Fitting an antibody to a response regulator receiver domain

Greasy side chains and charged ones lie close together at this site, so a binder must cover the former without stranding the latter away from water. The target is a response regulator receiver domain-containing protein from Sphingobacteriaceae, and the binder is an antibody Fv. Every structure and binding outcome here is computed, with nothing measured.

Target: MKKLIYVLEDDEDIRDILSIFFSDFDLEVKTFEDIKGFKEVMEISIPDLYILDINLPDGSGLDLADCIAAKDSTKNIPILLMSAHMNTQDISDSKFIKGFIQKPFDLYFMKEKVMELLAAS

Starting design: VH: EVQLQQSGGELAKPGASVKMSCKSSGYDFTKYNMHWAKQAAGAGLEWIGYILPLFGRTAYNAAFKGKATLAADKSSSTAYMAAAALTSEDSAVYYCARRMPSELGYWGQGTTLTVSS VL: DVLMTQAPLTLPVSLGDQASISCRSSQALTFVNGNNYLEWYLQKPGQSPALLIYKASNRYSGVPDRFSGSGSGTDFTLKISRVEAEDLGVYYCFQLLYLPLTFGGGTKLEIK

In silico complex, binder last:
């Protein structure tokens, strides 16, 4: 059965690139452009991994990661953050955030992180 | 139809530089990695690296760092490979190749580089 | 780097023979979904490489059913059930799971 990844990213080109690239590895990717759309499915469909942009048009991916960690249904699902700029001290305080990718990113580096997180779960 | 058309063969002197091209059509050039490979006469294939044109991000085989430079021009859907400080060991056929999902299914016809002494 | 070792280096055959080519990788090529990211290519004289097999065992579109791929993890095999003249050339295995992407050294299929 395919692993399912939720990608929250407001840039359509980045959403397309991640969907295209991960399809080479038979990963199912669902993409969301804002937090509102993400929250509408968050409790209905549970992925194997979250990839969240920190800066979104309607809020912070860090705050959303806290929401994910607070719910029994999603608290054990790994979270990988994306950002152009990130204070590493902010993310070092969270046990559920399993990694960080700085934009612009290398796709094979992203894939290696994703492989590690999906294998550990 | 996806097509990769490579530039014509090159004859170069030792120490010179070369820049070869790979023009693509039939797909969104910006969203797929373009790969490059080398095949010296009588030898096997060697992966050089790739570029993702949207970001301009590259990954190189360590054996080609400092020798090869990959570039992309999004407006012309053309990828480039440049090589400098040429020696006879750089004489080879160079291929561009594009991945479809799950495979390297599309290859250019190759560009032959001959470095004469 | 993932080392890809092919055997034999040269495989002389008569037309109609079966042929078998092995490829071993220094690391497992199995992804978390159970698929093996190993490909087989044929390069005929004077041509670009052409894809035969992807994900270790799937024939690419238009590839005759006399070609079959098998194996998993670190050990892979390409079989040709009845060699034809158009099958002559050099066969390469290729791994695409880890950077740098790496080819095997090649196996030349030639007439005895």
């Amino acid at each position: 059965m395919k692993k399912l990844i939720y990608v929250l990213e407001d840039d359509e080109d980045i959403r397309d690139i991640l969907s295209i690239f991960f399809s080479d590895f038979d990963l199912e990717v669902k993409t969301f452009e804002d937090i509102k759309g993400f929250k509408e499915v968050m409790e209905i469909s549970i992925p194997d991994l979250y990839i969240l942009d920190i800066n979104l048009p309607d809020g912070s991916g860090l705050d959303l990661a806290d929401c994910i960690a607070a719910k029994d249904s999603t608290k054990n699902i790994p979270i990988l953050l994306m950002s152009a700029h990130m204070n590493t001290q902010d993310i070092s305080d969270s046990k559920f955030i399993k990694g960080f990718i700085q934009k612009p990113f290398d796709l094979y580096f992203m894939k290696e992180k994703v492989m590690e997180l999906l294998a550990a779960s | 139809e996806v097509q990769l058309q490579q530039s014509g063969g090159e004859l170069a002197k030792p120490g010179a530089s070369v820049k070869m091209s790979c023009k693509s059509s039939g797909y969104d050039f910006t969203k797929y990695n373009m790969h490059w490979a080398k095949q010296a006469a009588g030898a096997g294939l060697e992966w050089i690296g790739y570029i993702l044109p949207l970001f301009g991000r590259t990954a190189y085989n360590a054996a080609f760092k400092g020798k090869a430079t990959l570039a992309a021009d999004k407006s012309s859907s053309t990828a480039y490979m440049a090589a400098a400080a040429l020696t006879s060991e750089d004489s080879a056929v160079y291929y561009c190749a594009r991945r479809m999902p799950s495979e390297l299914g599309y290859w250019g016809q190759g560009t032959t580089l001959t470095v004469s002494s | 780097d993932v080392l890809m070792t092919q055997a034999p280096l040269t495989l002389p055959v008569s037309l109609g023979d079966q042929a078998s080519i092995s490829c071993r990788s220094s690391q497992a090529l199995t992804f978390v979904n159970g698929n093996n990211y190993l490909e087989w290519y044929l390069q005929k004289p004077g041509q670009s490489p052409a894809l035969l097999i992807y994900k270790a065992s799937n024939r690419y579109s238009g590839v005759p059913d006399r070609f079959s791929g098998s194996g998993s993890g670190t050990d892979f095999t390409l079989k040709i059930s009845r060699v034809e003249a158009e099958d002559l050339g050099v066969y390469y295995c290729f791994q695409l799971l880890y950077l740098p992407l790496t080819f095997g050294g090649g196996t030349k299929l030639e007439i005895k």

Numbering runs sequentially along each chain. Binder residues are marked heavy or light, and all others are the target's. Each mutant is made from the best design so far, called the incumbent, and compared with it.

I only have budget for mutants predicted to improve binding. Does heavy K31W + light F31T + light L99I qualify?

Result: It doesn't; predicted binding drops sharply. No reliable pose emerges. In the incumbent, heavy K31 in CDR-H1 forms salt bridges with target D13 and D16, light F31 in CDR-L1 lies against F25, L27, K111 and M115, and light L99 in CDR-L3 touches Y108. Tryptophan removes the charge and threonine much of the nonpolar surface, and either could matter.

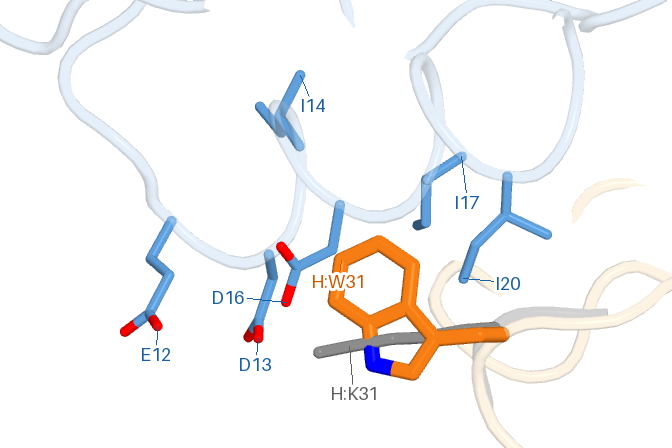
Heavy K31W overlaid on the incumbent's pose near target D13, D16 and I17, with the old side chain gray, the new one orange and the target blue. Each close-up shows one of several predicted models, with close polar atoms joined by dashes; the text counts only contacts that most of the models share.

Which better describes heavy K31S + light L99I: a stronger predicted binder than the incumbent, or a weaker one?

Result: A much weaker one. Keeping light F31 does not restore a credible pose. Serine cannot replace the salt bridges of heavy K31, while isoleucine branches closer to the backbone than light L99 and may fit target Y108 differently.

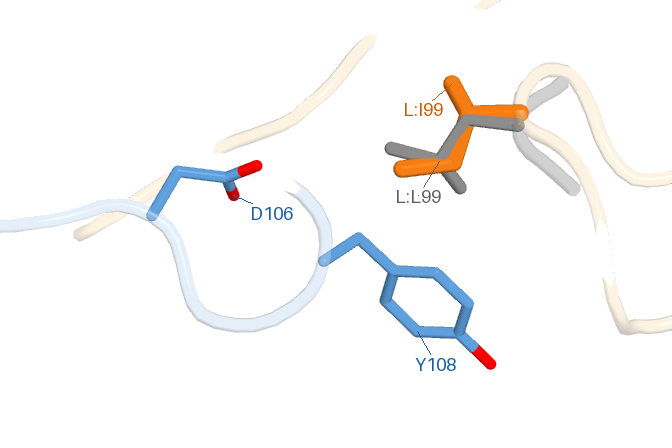
Light L99I overlaid on the incumbent's pose near target D106 and Y108.

I'm curious whether heavy M100D + light L96G + light L99I is expected to hold the target more firmly than the incumbent does.

Result: No, far less firmly in the model. The complex is again unresolved. Heavy M100 in CDR-H3 grazes target D24, which could repel an aspartate. Light L96 hydrogen-bonds to Y108 through its backbone, which glycine may loosen. Light L99I is common to every mutant so far, but is never tested alone.

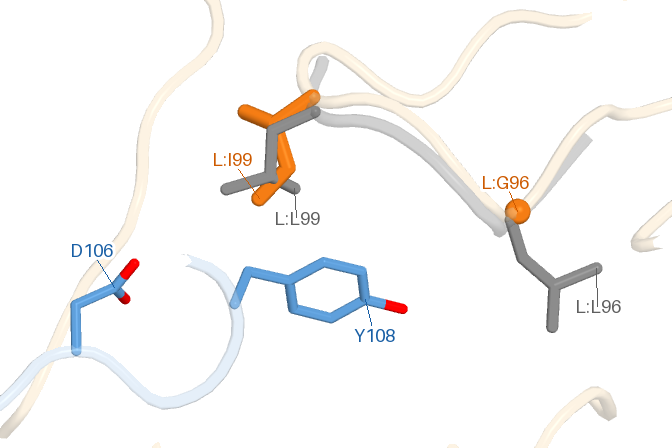
Light L99I and light L96G overlaid on the incumbent's pose near target D106 and Y108.

Quick sanity check on heavy L54T + light N33Y + light L96F: predicted gain, loss, or wash?

Result: Gain, and this mutant becomes the incumbent. Light Y33 in CDR-L1 gives up the asparagine's hydrogen bond to the target F25 backbone, instead packing against and hydrogen-bonding to K3. Light F96 keeps the backbone bond to Y108 and adds contact with D24 and F25. Heavy T54 in CDR-H2 keeps I17 but leaves D13. The larger aromatics plausibly outweigh that loss and some others nearby, though no swap can claim sole credit.

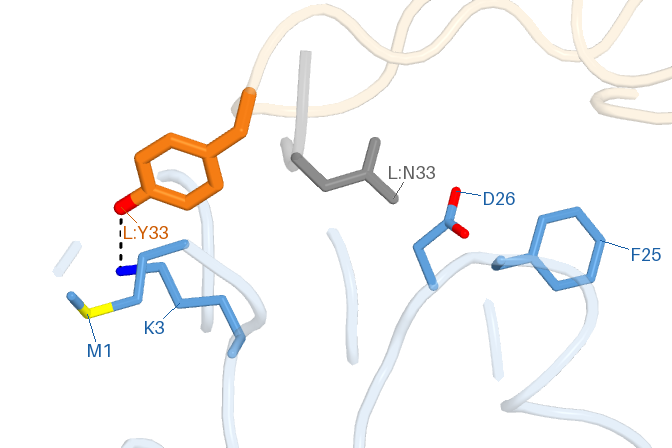
Light N33Y with target M1, K3, F25 and D26.

True or false: heavy A59L + light F96S + light L99Y would boost predicted affinity.

Result: False; predicted affinity falls steeply. No dependable pose is found. Serine removes the light F96 ring from target D24 and F25. Heavy A59, at the fringe of D106, and light L99, against Y108, both grow, so crowding is another possibility.

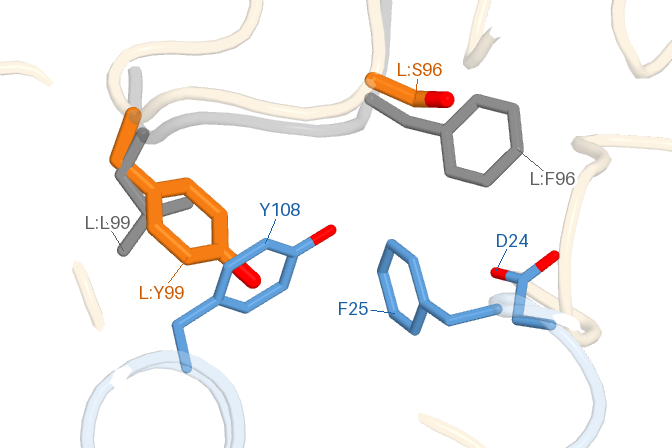
Light L99Y and light F96S overlaid on the incumbent's pose near target D24, F25 and Y108.

When you have a moment, how does heavy Y32Q + heavy L52W compare with the incumbent in predicted affinity?

Result: It falls far short. Heavy Q32 loses the tyrosine's contact with target I20. Heavy W52 keeps I17 and L107 and reaches F21, but the pose shifts and heavy K31 loses its salt bridge to D13. The bulky indole may gain its extra contact by displacing its neighbors.

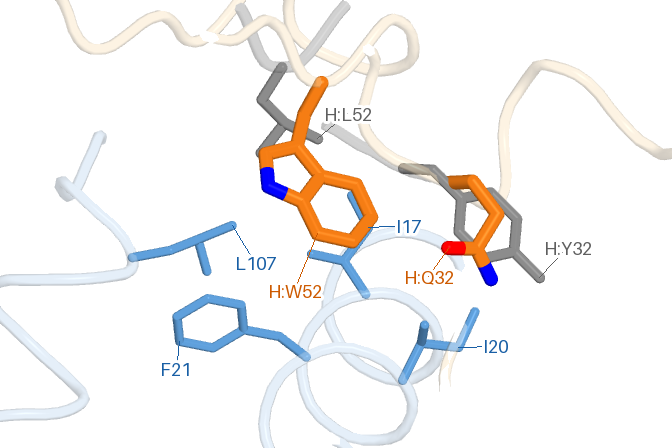
Heavy L52W and heavy Y32Q with target I17, I20, F21 and L107.

My budget covers only predicted improvements. Does heavy T54L + light Y37M + light F96M qualify?

Result: It doesn't; predicted binding goes down. Heavy L54 regains target D13, and light M96 makes the same contacts as the phenylalanine. Light M37 in CDR-L1 still touches F25, but lacks the hydroxyl that bonded to the F25 backbone and D26. That is a plausible cost, as is heavy F55 slipping off P104 and F105.

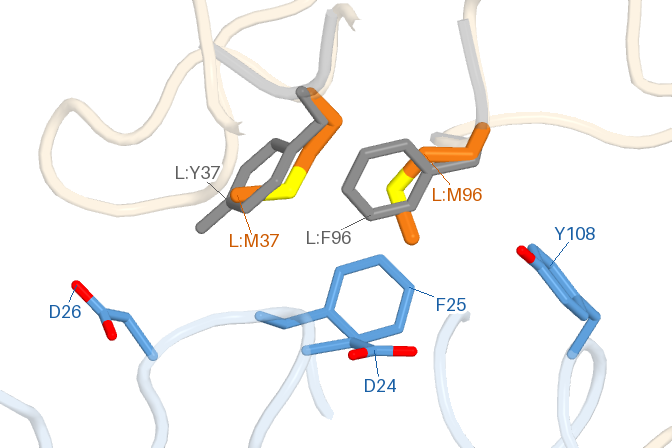
Light F96M and light Y37M with target D24, F25, D26 and Y108.

Is heavy K31R + heavy F55M + light K55D a stronger or a weaker predicted binder than the incumbent?

Result: A far weaker one. The model cannot settle on a pose. Light K55 in CDR-L2 forms a salt bridge with target D26, so aspartate puts like charges together. Heavy F55 also gives up its ring against I14, P104 and F105. Heavy R31 keeps the positive charge near D13 and D16, but its own effect is obscured.

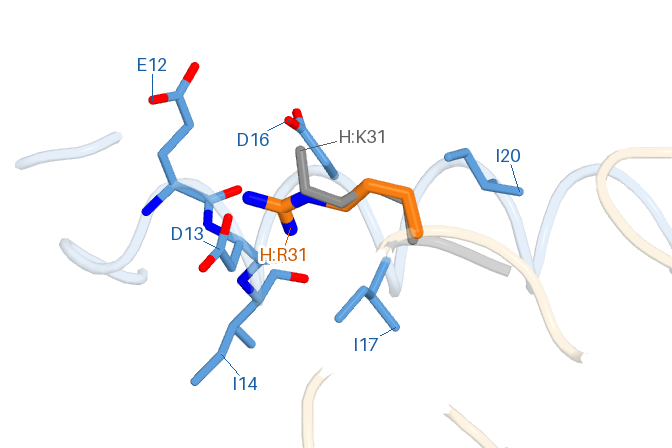
Heavy K31R overlaid on the incumbent's pose near target D13, D16 and I17.

I'd appreciate your insight: is heavy T30S + heavy R57I expected to bind more firmly than the incumbent?

Result: Yes, more firmly by prediction, and both swaps carry forward. Heavy R57 in CDR-H2 touches only target P104, whereas isoleucine lies against P104, F105 and D106. A compact hydrophobic side chain seems to suit this loop. Heavy S30 drops only a glancing contact with I17, so heavy I57 is the likelier contributor, although it is not isolated.

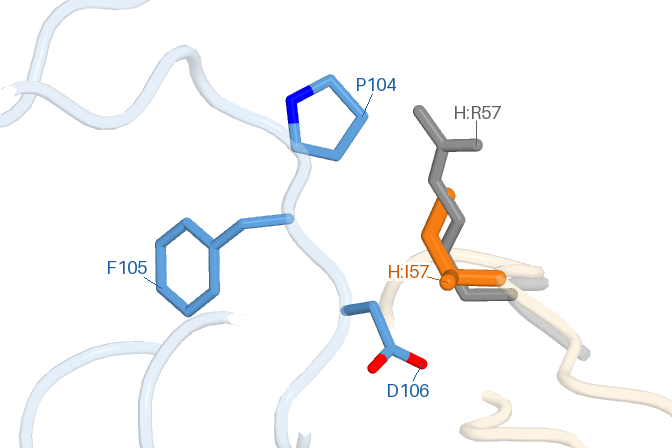
Heavy R57I with target P104, F105 and D106.

Quick check on heavy T54K + light F96S: gain, loss, or wash in predicted binding?

Result: A large predicted loss. Heavy K54 keeps target I17 and adds a salt bridge to D13. Light S96, however, hardly reaches F25 and loses D24 and the bond to Y108. Heavy F55 and heavy I57 leave P104, and heavy S102 loses a hydrogen bond to D24. The new charge pair apparently cannot offset all this.

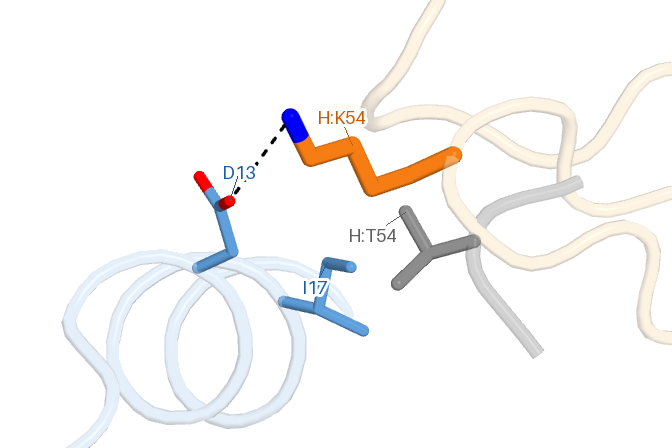
Heavy T54K with target D13 and I17.

True or false: light F96L + light L97V would raise predicted affinity.

Result: False; predicted affinity goes far down. Light L96 only skims target D24, F25 and Y108. Light V97 keeps the backbone bond to K111 but loses the leucine's packing on F25 and M115. Both swaps stay hydrophobic, which suggests that this part of CDR-L3 also needs reach.

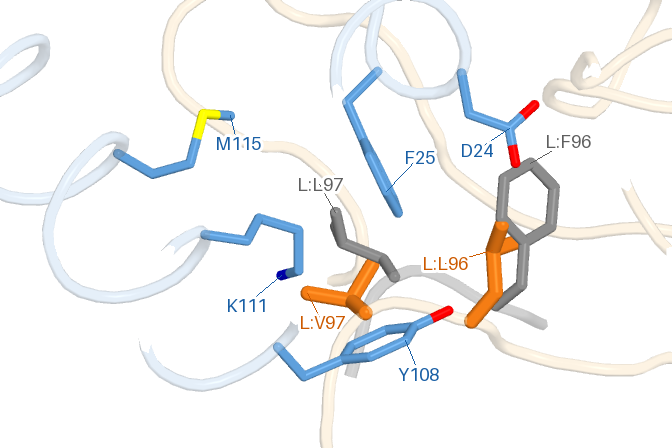
Light L97V and light F96L with target D24, F25, Y108, K111 and M115.

How does heavy Y50F + light Y33M compare with the incumbent in predicted affinity?

Result: It falls well short, by a wide margin. Heavy Y50 in CDR-H2 hydrogen-bonds to target D106 and rests on Y108; without the hydroxyl, the ring meets F21 in a shifted pose. Light Y33, which in this incumbent bonds to the backbone of M1, K2 and K3, becomes a methionine that just brushes K3. New bonds form to D24, but heavy K31 loses its D13 salt bridge. The hydroxyls may help keep the binder aligned.

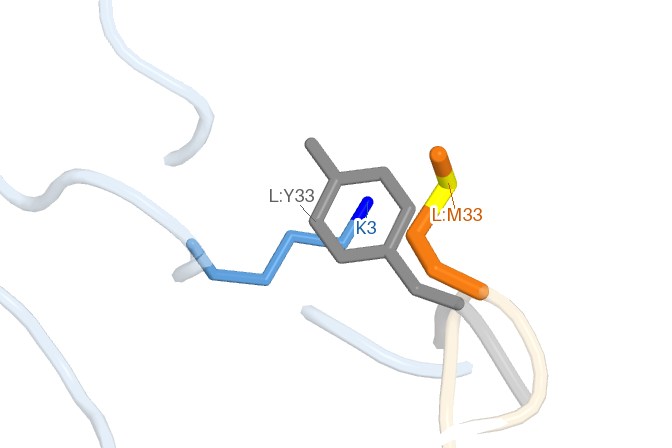
Light Y33M near target K3, with the old binder overlaid on the new pose.

I can only pay for mutants with better predicted binding. Does heavy K31W + heavy M100F + light Y37L qualify?

Result: It doesn't; predicted binding plunges. No trustworthy pose remains. The swaps remove the salt bridges from heavy K31 to target D13 and D16 and the hydrogen bonds from light Y37 to F25 and D26. Heavy M100, now against F21, becomes a stiffer ring. Leaving aspartates facing greasy groups is a likely cost.

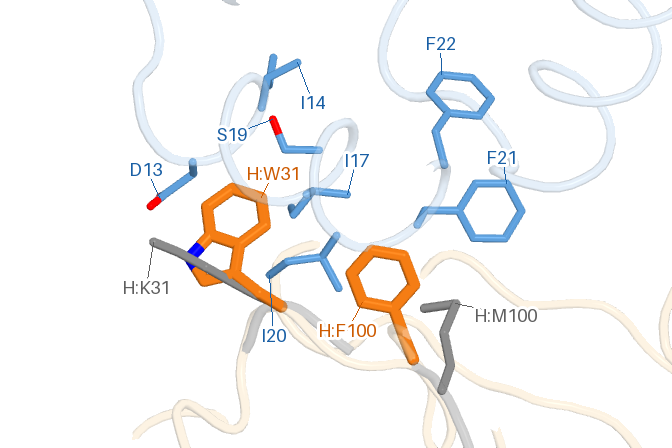
Heavy K31W and heavy M100F overlaid on the incumbent's pose near target D13, I17, I20 and F21.

Which describes heavy Y50F + light Y33V + light F96Y: stronger predicted binding than the incumbent, or weaker?

Result: Much weaker. Heavy F50 again trades target D106 and Y108 for F21 as the pose shifts. Light V33 has no lasting contact, and light Y96 only grazes D24, F25 and D26. The same shift of contacts appeared without light F96Y, which points toward the loss of heavy Y50, light Y33 or both.

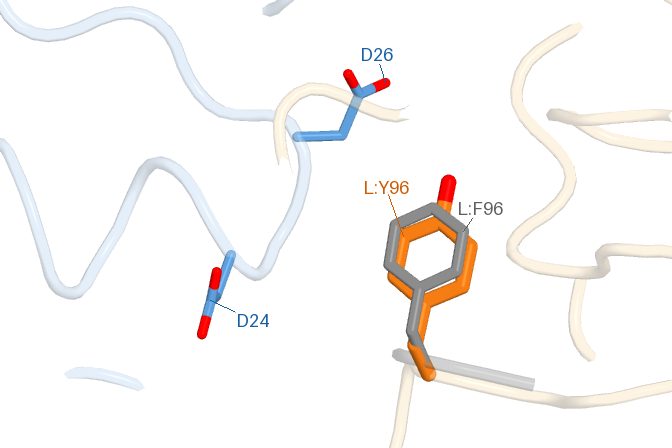
Light F96Y near target D24 and D26, with the old binder overlaid on the new pose.

I'm curious whether heavy F55V + heavy P101Y leaves the target bound more firmly in the model.

Result: No, much less firmly by prediction. Heavy Y101 in CDR-H3 turns the proline's faint contacts into packing on target I20 and S23 and a backbone bond to D24. But heavy V55 exchanges I14, P104 and F105 for I17, and heavy K31 and heavy I57 also lose contacts. Valine is probably too short to span the phenylalanine's patch.

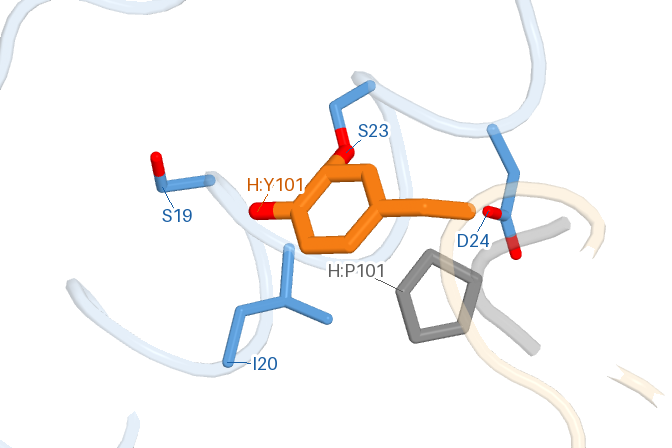
Heavy P101Y with target I20, S23 and D24.

Sanity check on heavy F55D + light Y98S: predicted gain, loss, or wash?

Result: A large predicted loss. The mutant has no convincing pose. Heavy D55 brings a charge to the nonpolar patch of target I14, P104 and F105. Light Y98 in CDR-L3 has only marginal contact with E112, so the heavy swap is the more natural suspect.

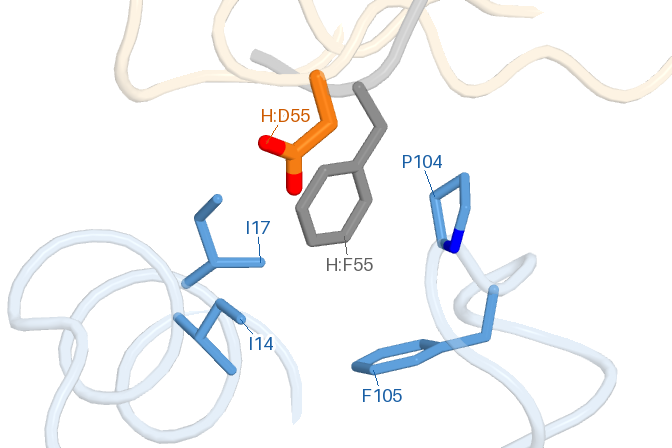
Heavy F55D overlaid on the incumbent's pose near target I14, P104 and F105.

True or false: heavy F55S + light F31L would improve predicted affinity.

Result: False; predicted affinity drops greatly. The binder cannot be placed with confidence. Rings disappear on both chains: heavy F55 from target I14, P104 and F105, and light F31 from L27, M115 and L118. Lost hydrophobic cover is a reasonable explanation, though the shares cannot be separated.

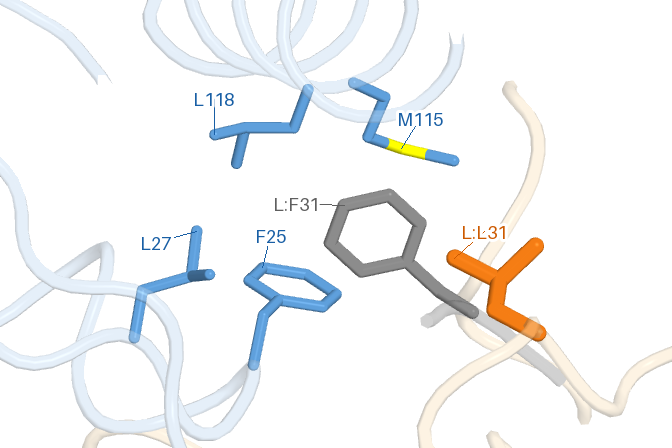
Light F31L overlaid on the incumbent's pose near target L27, M115 and L118.

The best design overall is the start with heavy T30S + heavy L54T + heavy R57I + light N33Y + light L96F. It is predicted to bind far better than the start, with moderate confidence in the modelled interface.

Final design: VH: EVQLQQSGGELAKPGASVKMSCKSSGYDFSKYNMHWAKQAAGAGLEWIGYILPTFGITAYNAAFKGKATLAADKSSSTAYMAAAALTSEDSAVYYCARRMPSELGYWGQGTTLTVSS VL: DVLMTQAPLTLPVSLGDQASISCRSSQALTFVYGNNYLEWYLQKPGQSPALLIYKASNRYSGVPDRFSGSGSGTDFTLKISRVEAEDLGVYYCFQFLYLPLTFGGGTKLEIK

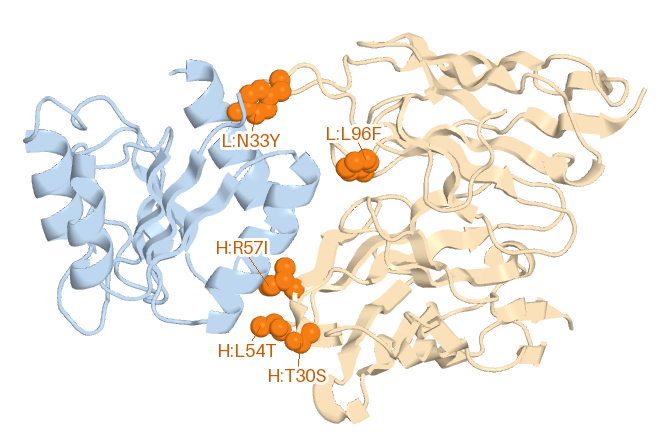
The final complex, with the target pale blue, the binder pale orange and side chains that differ from the start as orange spheres.

What, then, does this target want? Since the swaps come in groups, each preference is an inference. On the nonpolar patches, the predictions favor phenylalanine at heavy 55 and isoleucine at heavy 57 against target P104 and F105, with leucine at heavy 52 on I17 and L107 and tyrosine at heavy 32 on I20. They also favor phenylalanine at light 96 and leucine at light 97 on F25, phenylalanine at light 31 on L27, M115 and L118, and leucine at light 99 on Y108.

At the polar groups, the predictions favor lysine at heavy 31 for target D13 and D16 and at light 55 for D26, while heavy R99 and heavy S102 remain as partners for D24. They favor tyrosines, which can both pack and hydrogen-bond, at heavy 50 for D106, light 37 for F25 and D26, and light 33 for the target's N-terminus.

The predictions argue against shrinking the hydrophobic anchors, removing those hydroxyls or placing acids beside the target's aspartates. A new contact counts for little when the same mutant loses established ones elsewhere.